# Designing a nanobody against an Asp23/Gls24 family protein

The starting design is a 126-residue nanobody set against a largely helical patch on an Asp23/Gls24 family envelope stress response protein from Chloroflexota.

Target: MSETNPLGNIFVSHRAIASIAHMAAIESYGVVGLAAKNLAEDLANKIVKDPSKGVEVEFKDDGIIVDLYIIVEYGTRIKMVTSSVAENVRYQIEKWLELPVKEVNVHVRGLRISDTD

Starting nanobody: QVQLQESGGGLVQAGGSLTLSCAVSGLTLSKAAMGWFRQAPGKEREFVAAIVPLFELIYYTDSVKGRFTISRDNAKNTVFLQMNSLKPEDTAVYYCAAKDISKGPGLKEPEQYDYWGQGTQVTVSS

Folding the sequences together gives this model.
Amino acid sequence: MSETNPLGNIFVSHRAIASIAHMAAIESYGVVGLAAKNLAEDLANKIVKDPSKGVEVEFKDDGIIVDLYIIVEYGTRIKMVTSSVAENVRYQIEKWLELPVKEVNVHVRGLRISDTD
Amino acid sequence: QVQLQESGGGLVQAGGSLTLSCAVSGLTLSKAAMGWFRQAPGKEREFVAAIVPLFELIYYTDSVKGRFTISRDNAKNTVFLQMNSLKPEDTAVYYCAAKDISKGPGLKEPEQYDYWGQGTQVTVSS
């Protein structure tokens, strides 16, 4: 990633932001995991092992823009899930990194049917 | 149960160096936020440095920046504080503190940490 910020006490990398976003997302009810932005159809609903593959970051003068791609539990209220994830991701990034977040955009890339058997 | 054990304190001349260690059990560093705090006589416990390995975050208080380096060894589940260019005002009891990262952000206040070591004395003579 070309955007490492060494200013002050912080190295901020795409991997650091992705790790925080991942933690914040999976804490939300209804989130199964992260997915890649551009999945082939035969890989739909595939959860990425490396969170940095499911999170995009753009550094702007006045903050960062975060896009994350999630897989959601079927039968949940998707708008509630995405709003909750966006709020928690913003909160966690701003508090852990002390960086202003301009936008958090949450994209649903797949649904997973969870079954108890 | 989480336990923290500091070591490496002692007496050192001004301008000298010491390395403190904090051995952690019951909480892996990949799930931890770790902090070093210090308390001089008659003062409140103050933030020195923190590391959150999973997020690749390191913070220092201004008075130690450039002189102190926090680091970790995941295999030994141990955090270190390398203290160089020591000054008499660095004299204090140094405490290691920890929390699980799932407990939320916040690194610079003692109340934000759930687990504490007993402390190790660092004395810097002039």
């Amino acid at each position: 990633m070309s955007e490492t910020n060494p200013l002050g006490n912080i190295f901020v990398s795409h991997r650091a932001i992705a790790s925080i976003a991942h933690m914040a997302a999976i804490e939300s009810y209804g989130v199964v995991g992260l997915a890649a932005k551009n999945l082939a159809e035969d890989l739909a609903n595939k959860i990425v092992k490396d969170p940095s593959k499911g999170v995009e970051v753009e550094f702007k003068d006045d903050g960062i823009i975060v896009d994350l791609y999630i897989i959601v539990e079927y039968g949940t209220r998707i708008k509630m899930v995405t709003s909750s994830v966006a709020e928690n991701v913003r909160y966690q990034i701003e508090k852990w990194l002390e960086l202003p977040v301009k936008e958090v955009n949450v994209h649903v890339r797949g649904l997973r049917i969870s079954d108890t058997d | 149960q989480v336990q923290l054990q500091e070591s490496g304190g002692g007496l050192v001349q001004a301008g000298g160096s010491l390395t403190l260690s904090c051995a952690v059990s019951g909480l892996t560093l990949s799930k931890a936020a770790m902090g070093w705090f210090r308390q001089a006589p008659g003062k409140e416990r103050e933030f020195v440095a923190a590391i959150v390995p999973l997020f690749e975050l390191i913070y220092y208080t201004d008075s130690v920046k450039g002189r102190f380096t926090i680091s970790r060894d995941n295999a030994k589940n141990t955090v270190f504080l390398q203290m160089n260019s020591l000054k008499p005002e660095d004299t204090a009891v140094y405490y290691c503190a920890a929390k699980d990262i799932s407990k939320g952000p916040g690194l610079k206040e003692p109340e934000q940490y759930d687990y504490w070591g007993q402390g190790t004395q660092v004395t810097v003579s002039s």

Numbering is sequential along each chain, with no antibody scheme. All structures and all gains or losses in binding are computed, not measured.

The target's Trp96 is surrounded by nanobody residues: Ala33 in CDR1; Val52, Phe55 and Leu57 in CDR2; and Ile101, Pro105 and Leu107 in CDR3. Nanobody Tyr59 hydrogen-bonds to its backbone, while Glu56 and Lys108 form salt bridges with target Arg15 and Glu98, respectively.

Each variant mutates the template, the best nanobody so far, and is compared with it.

## 1. K103Q and L107W

What do K103Q and L107W do in CDR3?

Result: The variant ranks better and becomes the template. Like the leucine before it, Trp107 lies against target Trp96, and its larger ring may cover that residue more fully. Position 103 makes no lasting contact either way. Nanobody Pro105 gains target Gln92, while Leu57 loses Trp96.

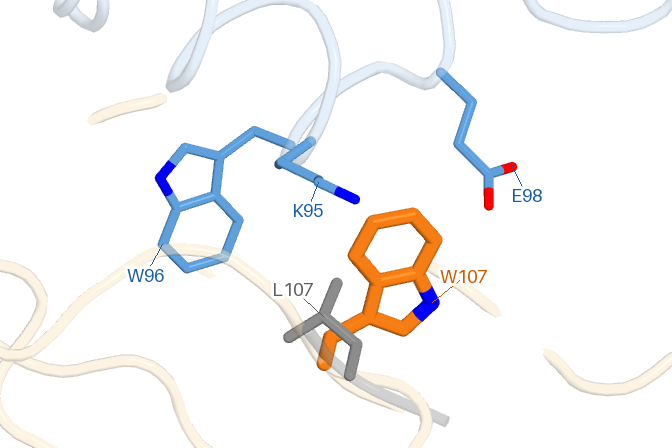
L107W beside target Lys95, Trp96 and Glu98, with the old side chain gray, the new one orange and target residues blue. These views use one predicted model apiece and draw its polar contacts as dashes; the discussion ignores those that don't recur across predictions.

## 2. G106I and K108N

How does CDR3 respond to G106I and K108N?

Result: The pair is predicted to weaken binding. Neutral Asn108 gives up the salt bridge to target Glu98, a plausible cost. Gly106 grazed target Trp96, but isoleucine makes no steady contact. Nanobody Leu57 does regain Trp96.

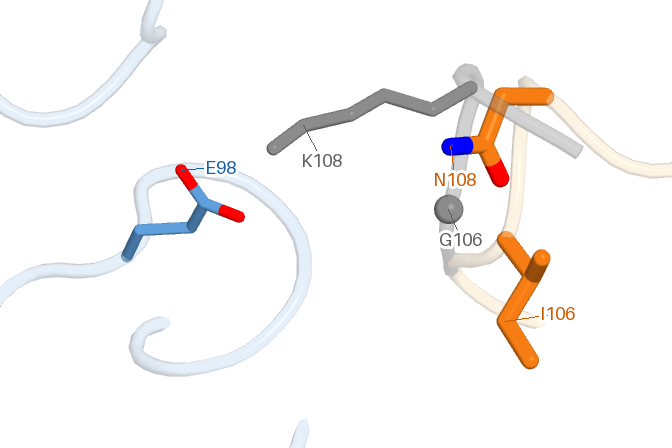
G106I and K108N with target Glu98.

## 3. F55Y and G106F

What follows from F55Y in CDR2 and G106F in CDR3?

Result: This variant ranks far worse and cannot be placed reliably. In the template, Phe55 nestles among target Ser19, Ile20, Met23 and Trp96. A hydroxyl may suit that mostly nonpolar patch poorly, or a ring at 106 may disturb CDR3.

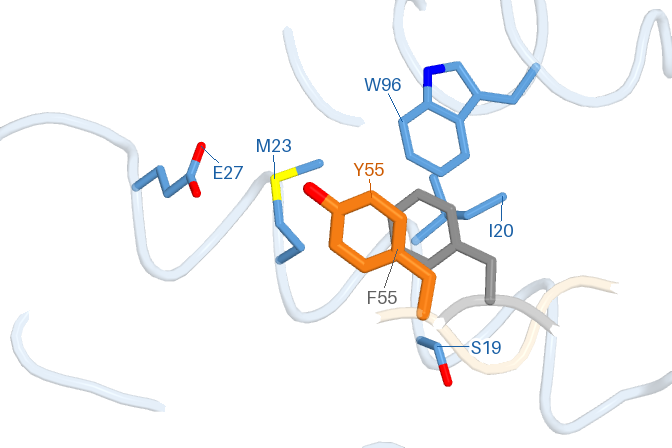
F55Y among target Ser19, Ile20, Met23, Glu27 and Trp96.

## 4. W107F and K108L

How do the neighboring mutations W107F and K108L fare?

Result: They are predicted to impair binding severely, leaving the pose uncertain. Phenylalanine offers target Trp96 a smaller ring, and leucine cannot form a salt bridge with Glu98. Either could contribute.

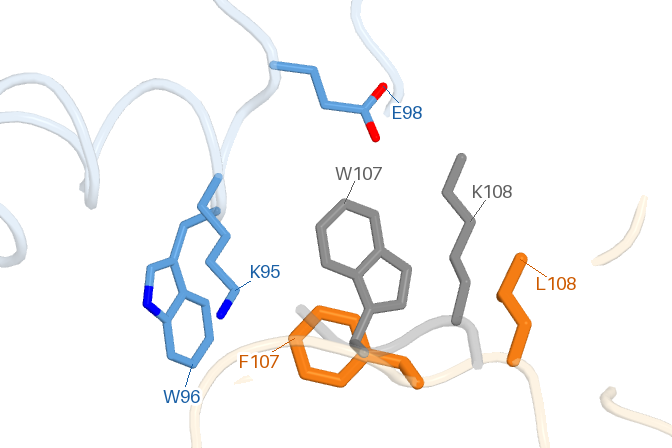
W107F and K108L near target Lys95, Trp96 and Glu98.

## 5. L57G and Y59F

What happens in CDR2 with L57G and Y59F?

Result: The ranking is far worse, with no dependable pose. Glycine removes the side chain resting on target Leu97. Phenylalanine lacks the hydroxyl that presumably makes Tyr59's bond to the Trp96 backbone.

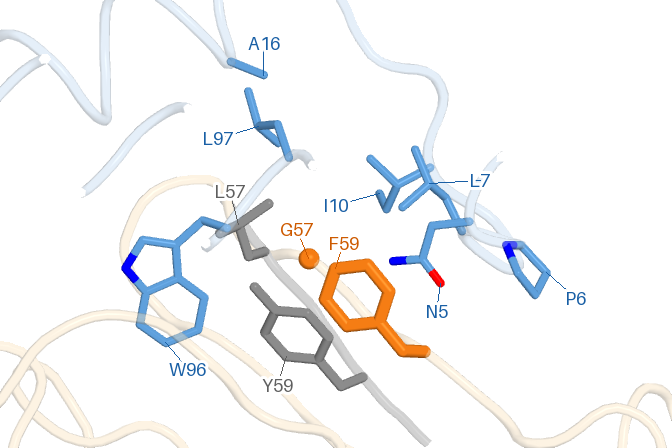
Y59F and L57G near target Ile10, Ala16, Trp96 and Leu97.

## 6. E56Y and K108R

What if both salt-bridging residues change, through E56Y and K108R?

Result: The pair is predicted to strengthen binding, giving a new template. Tyr56 trades the salt bridge with target Arg15 for packing, and aromatic rings often sit well against arginine. Arg108 keeps the bridge to Glu98. The backbone of nanobody Leu54 also gains a hydrogen bond to target Ser19. Neither mutation can be credited alone.

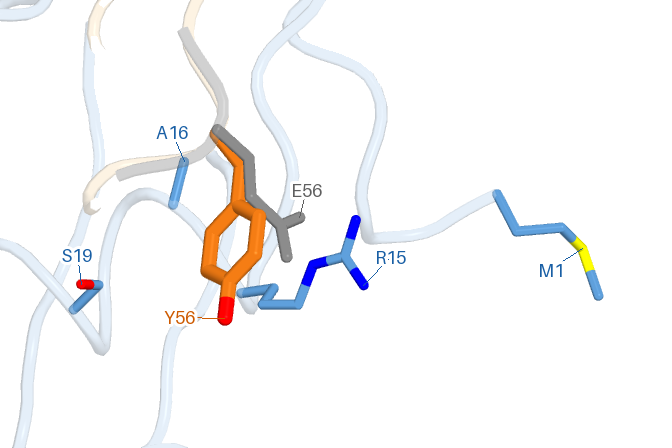
E56Y beside target Arg15, Ala16 and Ser19.

## 7. G106R and R108F

What comes of shifting CDR3's arginine with G106R and R108F?

Result: The variant ranks far worse, and its placement is unresolved. Phe108 has no charge to pair with target Glu98. Gly106 skims target Lys95 and Trp96, so an arginine there might meet crowding or repulsion.

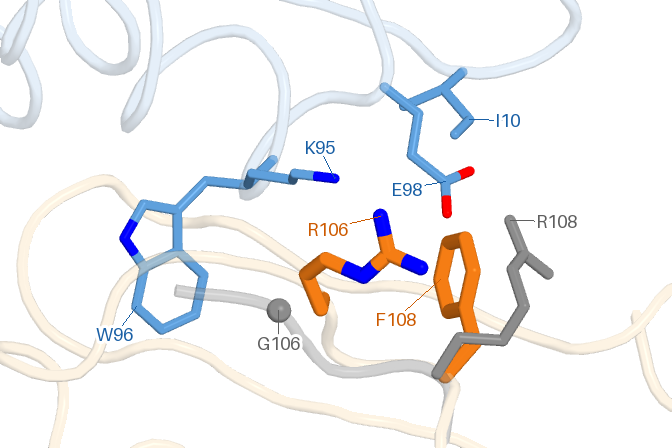
R108F and G106R laid onto the template's pose, near target Lys95, Trp96 and Glu98.

## 8. L57S and K99E

How do L57S in CDR2 and K99E in CDR3 affect the complex?

Result: Together they are predicted to weaken binding greatly, and no trustworthy pose emerges. In this template, Leu57 contacts target Trp96 and Leu97, and Lys99 also lies against Trp96. Serine removes nonpolar surface, while glutamate reverses the charge beside the aromatic ring.

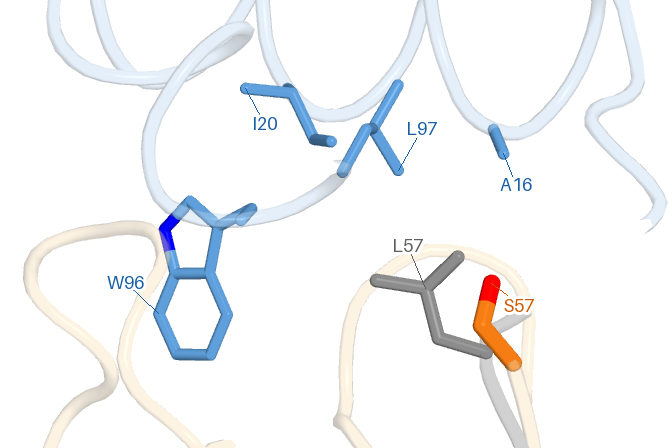
L57S laid onto the template's pose, near target Ala16, Ile20, Trp96 and Leu97.

## 9. L57V and G106S

What is the effect of two modest changes, L57V and G106S?

Result: They rank far worse, without a reliable pose. Valine stays nonpolar but may fall short of target Trp96 and Leu97. Serine could restrict a backbone shape that glycine allows.

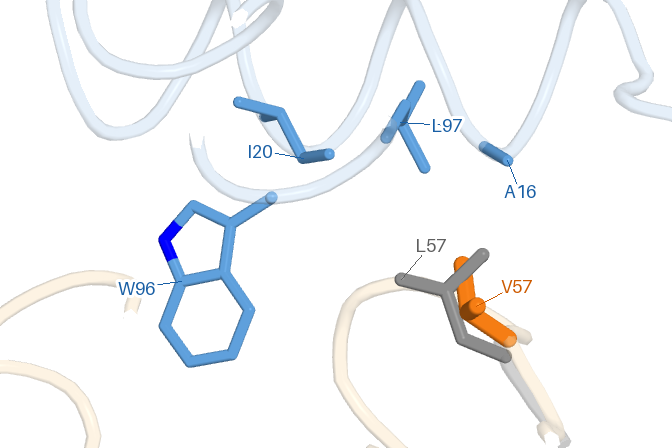
L57V near target Ala16, Ile20, Trp96 and Leu97.

## 10. P105W and G106W

What do adjacent tryptophans, P105W and G106W, do to CDR3?

Result: The mutations are predicted to impair binding sharply, and the pose becomes doubtful. Pro105 fits against target Tyr91, Gln92, Lys95 and Trp96 on one helix. Bulky rings may spoil both that fit and the loop's shape.

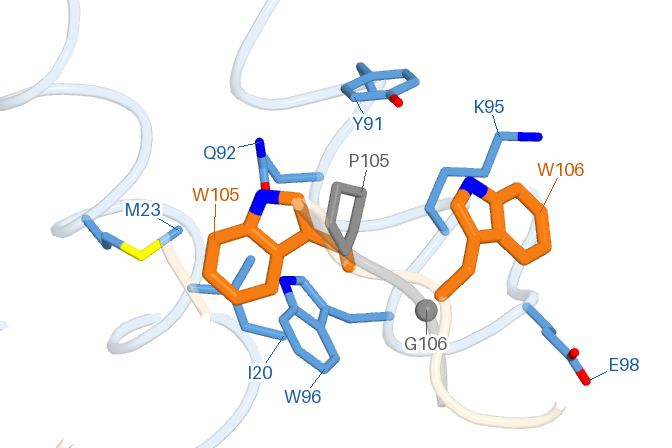
P105W and G106W laid onto the template's pose, near target Tyr91, Gln92, Lys95 and Trp96.

## 11. Y56E and W107L

What happens when Y56E and W107L restore two starting residues?

Result: The variant ranks worse. Glu56 only brushes target Ser13 and Arg15. Leu107 still meets target Trp96 but lacks the hydrogen bond to its backbone and the Glu98 contact that Trp107 makes in this template.

Nanobody Leu54 loses its bond to Ser19, and Lys99 leaves Trp96, although Tyr59 gains a bond to the Leu97 backbone and contact with Glu98. This suggests that at least one of the aromatic residues helps.

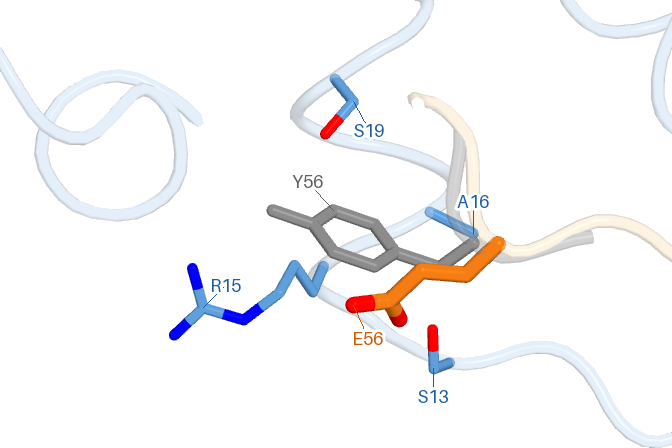
Y56E beside target Ser13, Arg15, Ala16 and Ser19.

## 12. Y59M and P105I

How does the interface take Y59M and P105I?

Result: Predicted binding is much weaker, with no settled pose. Methionine cannot reproduce a hydroxyl bond to the target's Trp96 backbone. Isoleucine is nonpolar but lacks proline's ring, which may hold CDR3 against the helix.

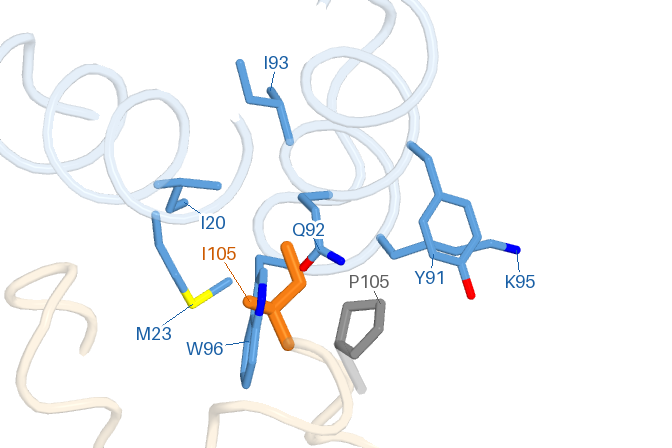
P105I laid onto the template's pose, near target Tyr91, Gln92, Lys95 and Trp96.

## 13. L57W and R108N

Where do L57W and R108N leave the design?

Result: It ranks far worse and cannot be positioned with confidence. Tryptophan may be too large for leucine's place beside target Trp96 and Leu97, while asparagine removes the charge facing Glu98.

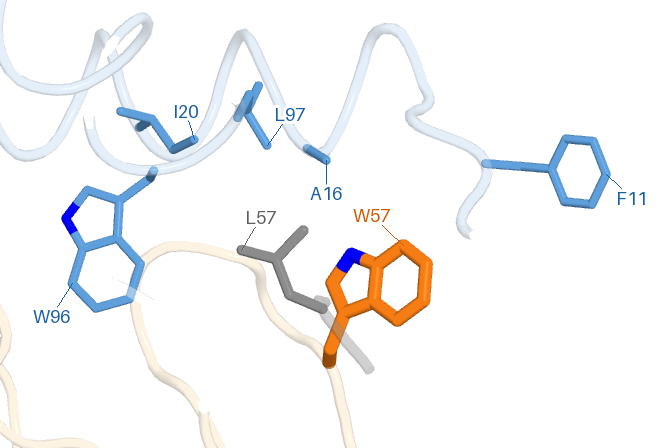
L57W near target Phe11, Ala16, Ile20, Trp96 and Leu97.

## 14. Y59L and G106Y

What results from exchanging a tyrosine in CDR2 for one in CDR3, with Y59L and G106Y?

Result: The exchange is predicted to weaken binding greatly, and the pose is unclear. Leucine's side chain cannot hydrogen-bond to target Trp96, and tyrosine adds bulk where glycine only skirted the target.

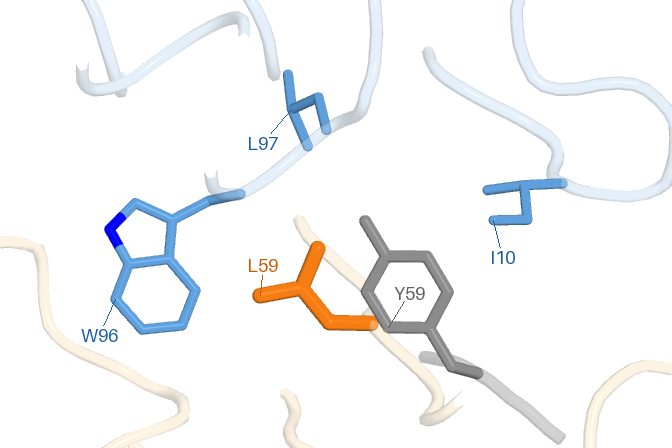
Y59L near target Ile10, Trp96 and Leu97.

## 15. A33V and K99R

What do A33V in CDR1 and K99R in CDR3 bring?

Result: They are predicted to improve binding, and the variant becomes the template. Val33 keeps alanine's contact with target Trp96 and may fill the space more snugly. Arg99 stays positive but touches Trp96 only lightly, and nanobody Trp107 loses its bond to that residue's backbone. The contacts alone do not explain the gain.

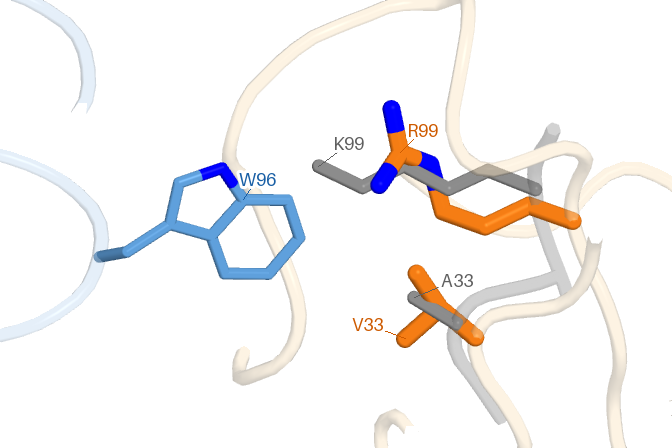
A33V and K99R beside target Trp96.

## 16. Y56A and P105L

How do Y56A and P105L change things?

Result: The variant ranks far worse, with its placement in doubt. Alanine removes the ring lying against target Arg15, and leucine may fit the helix around Gln92 less well than compact proline.

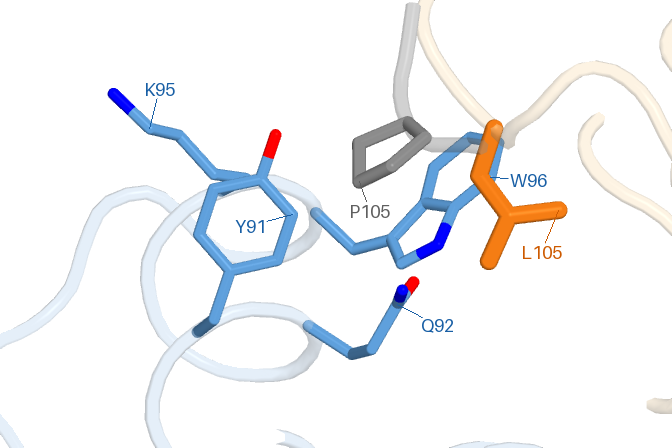
P105L laid onto the template's pose, near target Tyr91, Gln92, Lys95 and Trp96.

## 17. L57Y and S102T

What is the outcome of L57Y in CDR2 and S102T in CDR3?

Result: The pair is predicted to impair binding, and the pose shifts. Tyr57 keeps target Leu97 but loses Trp96, perhaps because its shape fits less well than leucine's. Thr102 loses serine's faint contact with target Met23.

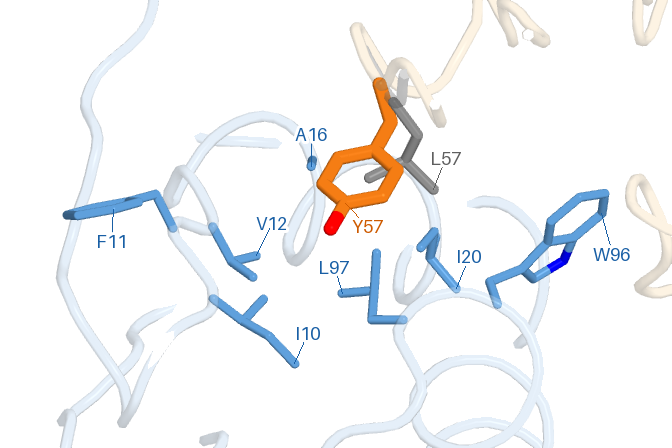
L57Y near target Ala16, Ile20, Trp96 and Leu97.

## The best design

Variant 15 is the best overall, carrying A33V, E56Y, K99R, K103Q, L107W and K108R. It ranks far better than the start, and its interface is predicted with confidence.

Final nanobody: QVQLQESGGGLVQAGGSLTLSCAVSGLTLSKAVMGWFRQAPGKEREFVAAIVPLFYLIYYTDSVKGRFTISRDNAKNTVFLQMNSLKPEDTAVYYCAARDISQGPGWREPEQYDYWGQGTQVTVSS

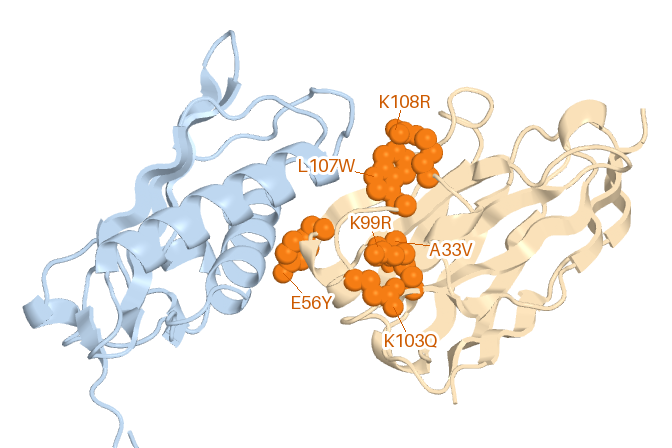
The final complex, with the target pale blue, the nanobody pale orange and side chains that differ from the start as orange spheres.

## What this target wants

Because mutations came in pairs, preferences at single positions are inferences. The predictions favor enclosing target Trp96 with nonpolar and aromatic side chains: nanobody Val33, Val52, Phe55, Leu57, Ile101, Pro105 and Trp107. Phe55 also covers target Ser19, Ile20 and Met23, and Leu57 reaches Leu97.

Around this core, they favor an aromatic ring at 56 against target Arg15, Tyr59 bonding to the Trp96 backbone, and a positive side chain at 108 facing Glu98. The Leu54 backbone adds a hydrogen bond to target Ser19.

They disfavor replacing Leu57 with smaller or larger residues, removing Tyr59's hydroxyl, changing Pro105 or Gly106, and neutralizing position 108. Every variant with one of those changes ranks worse than its template.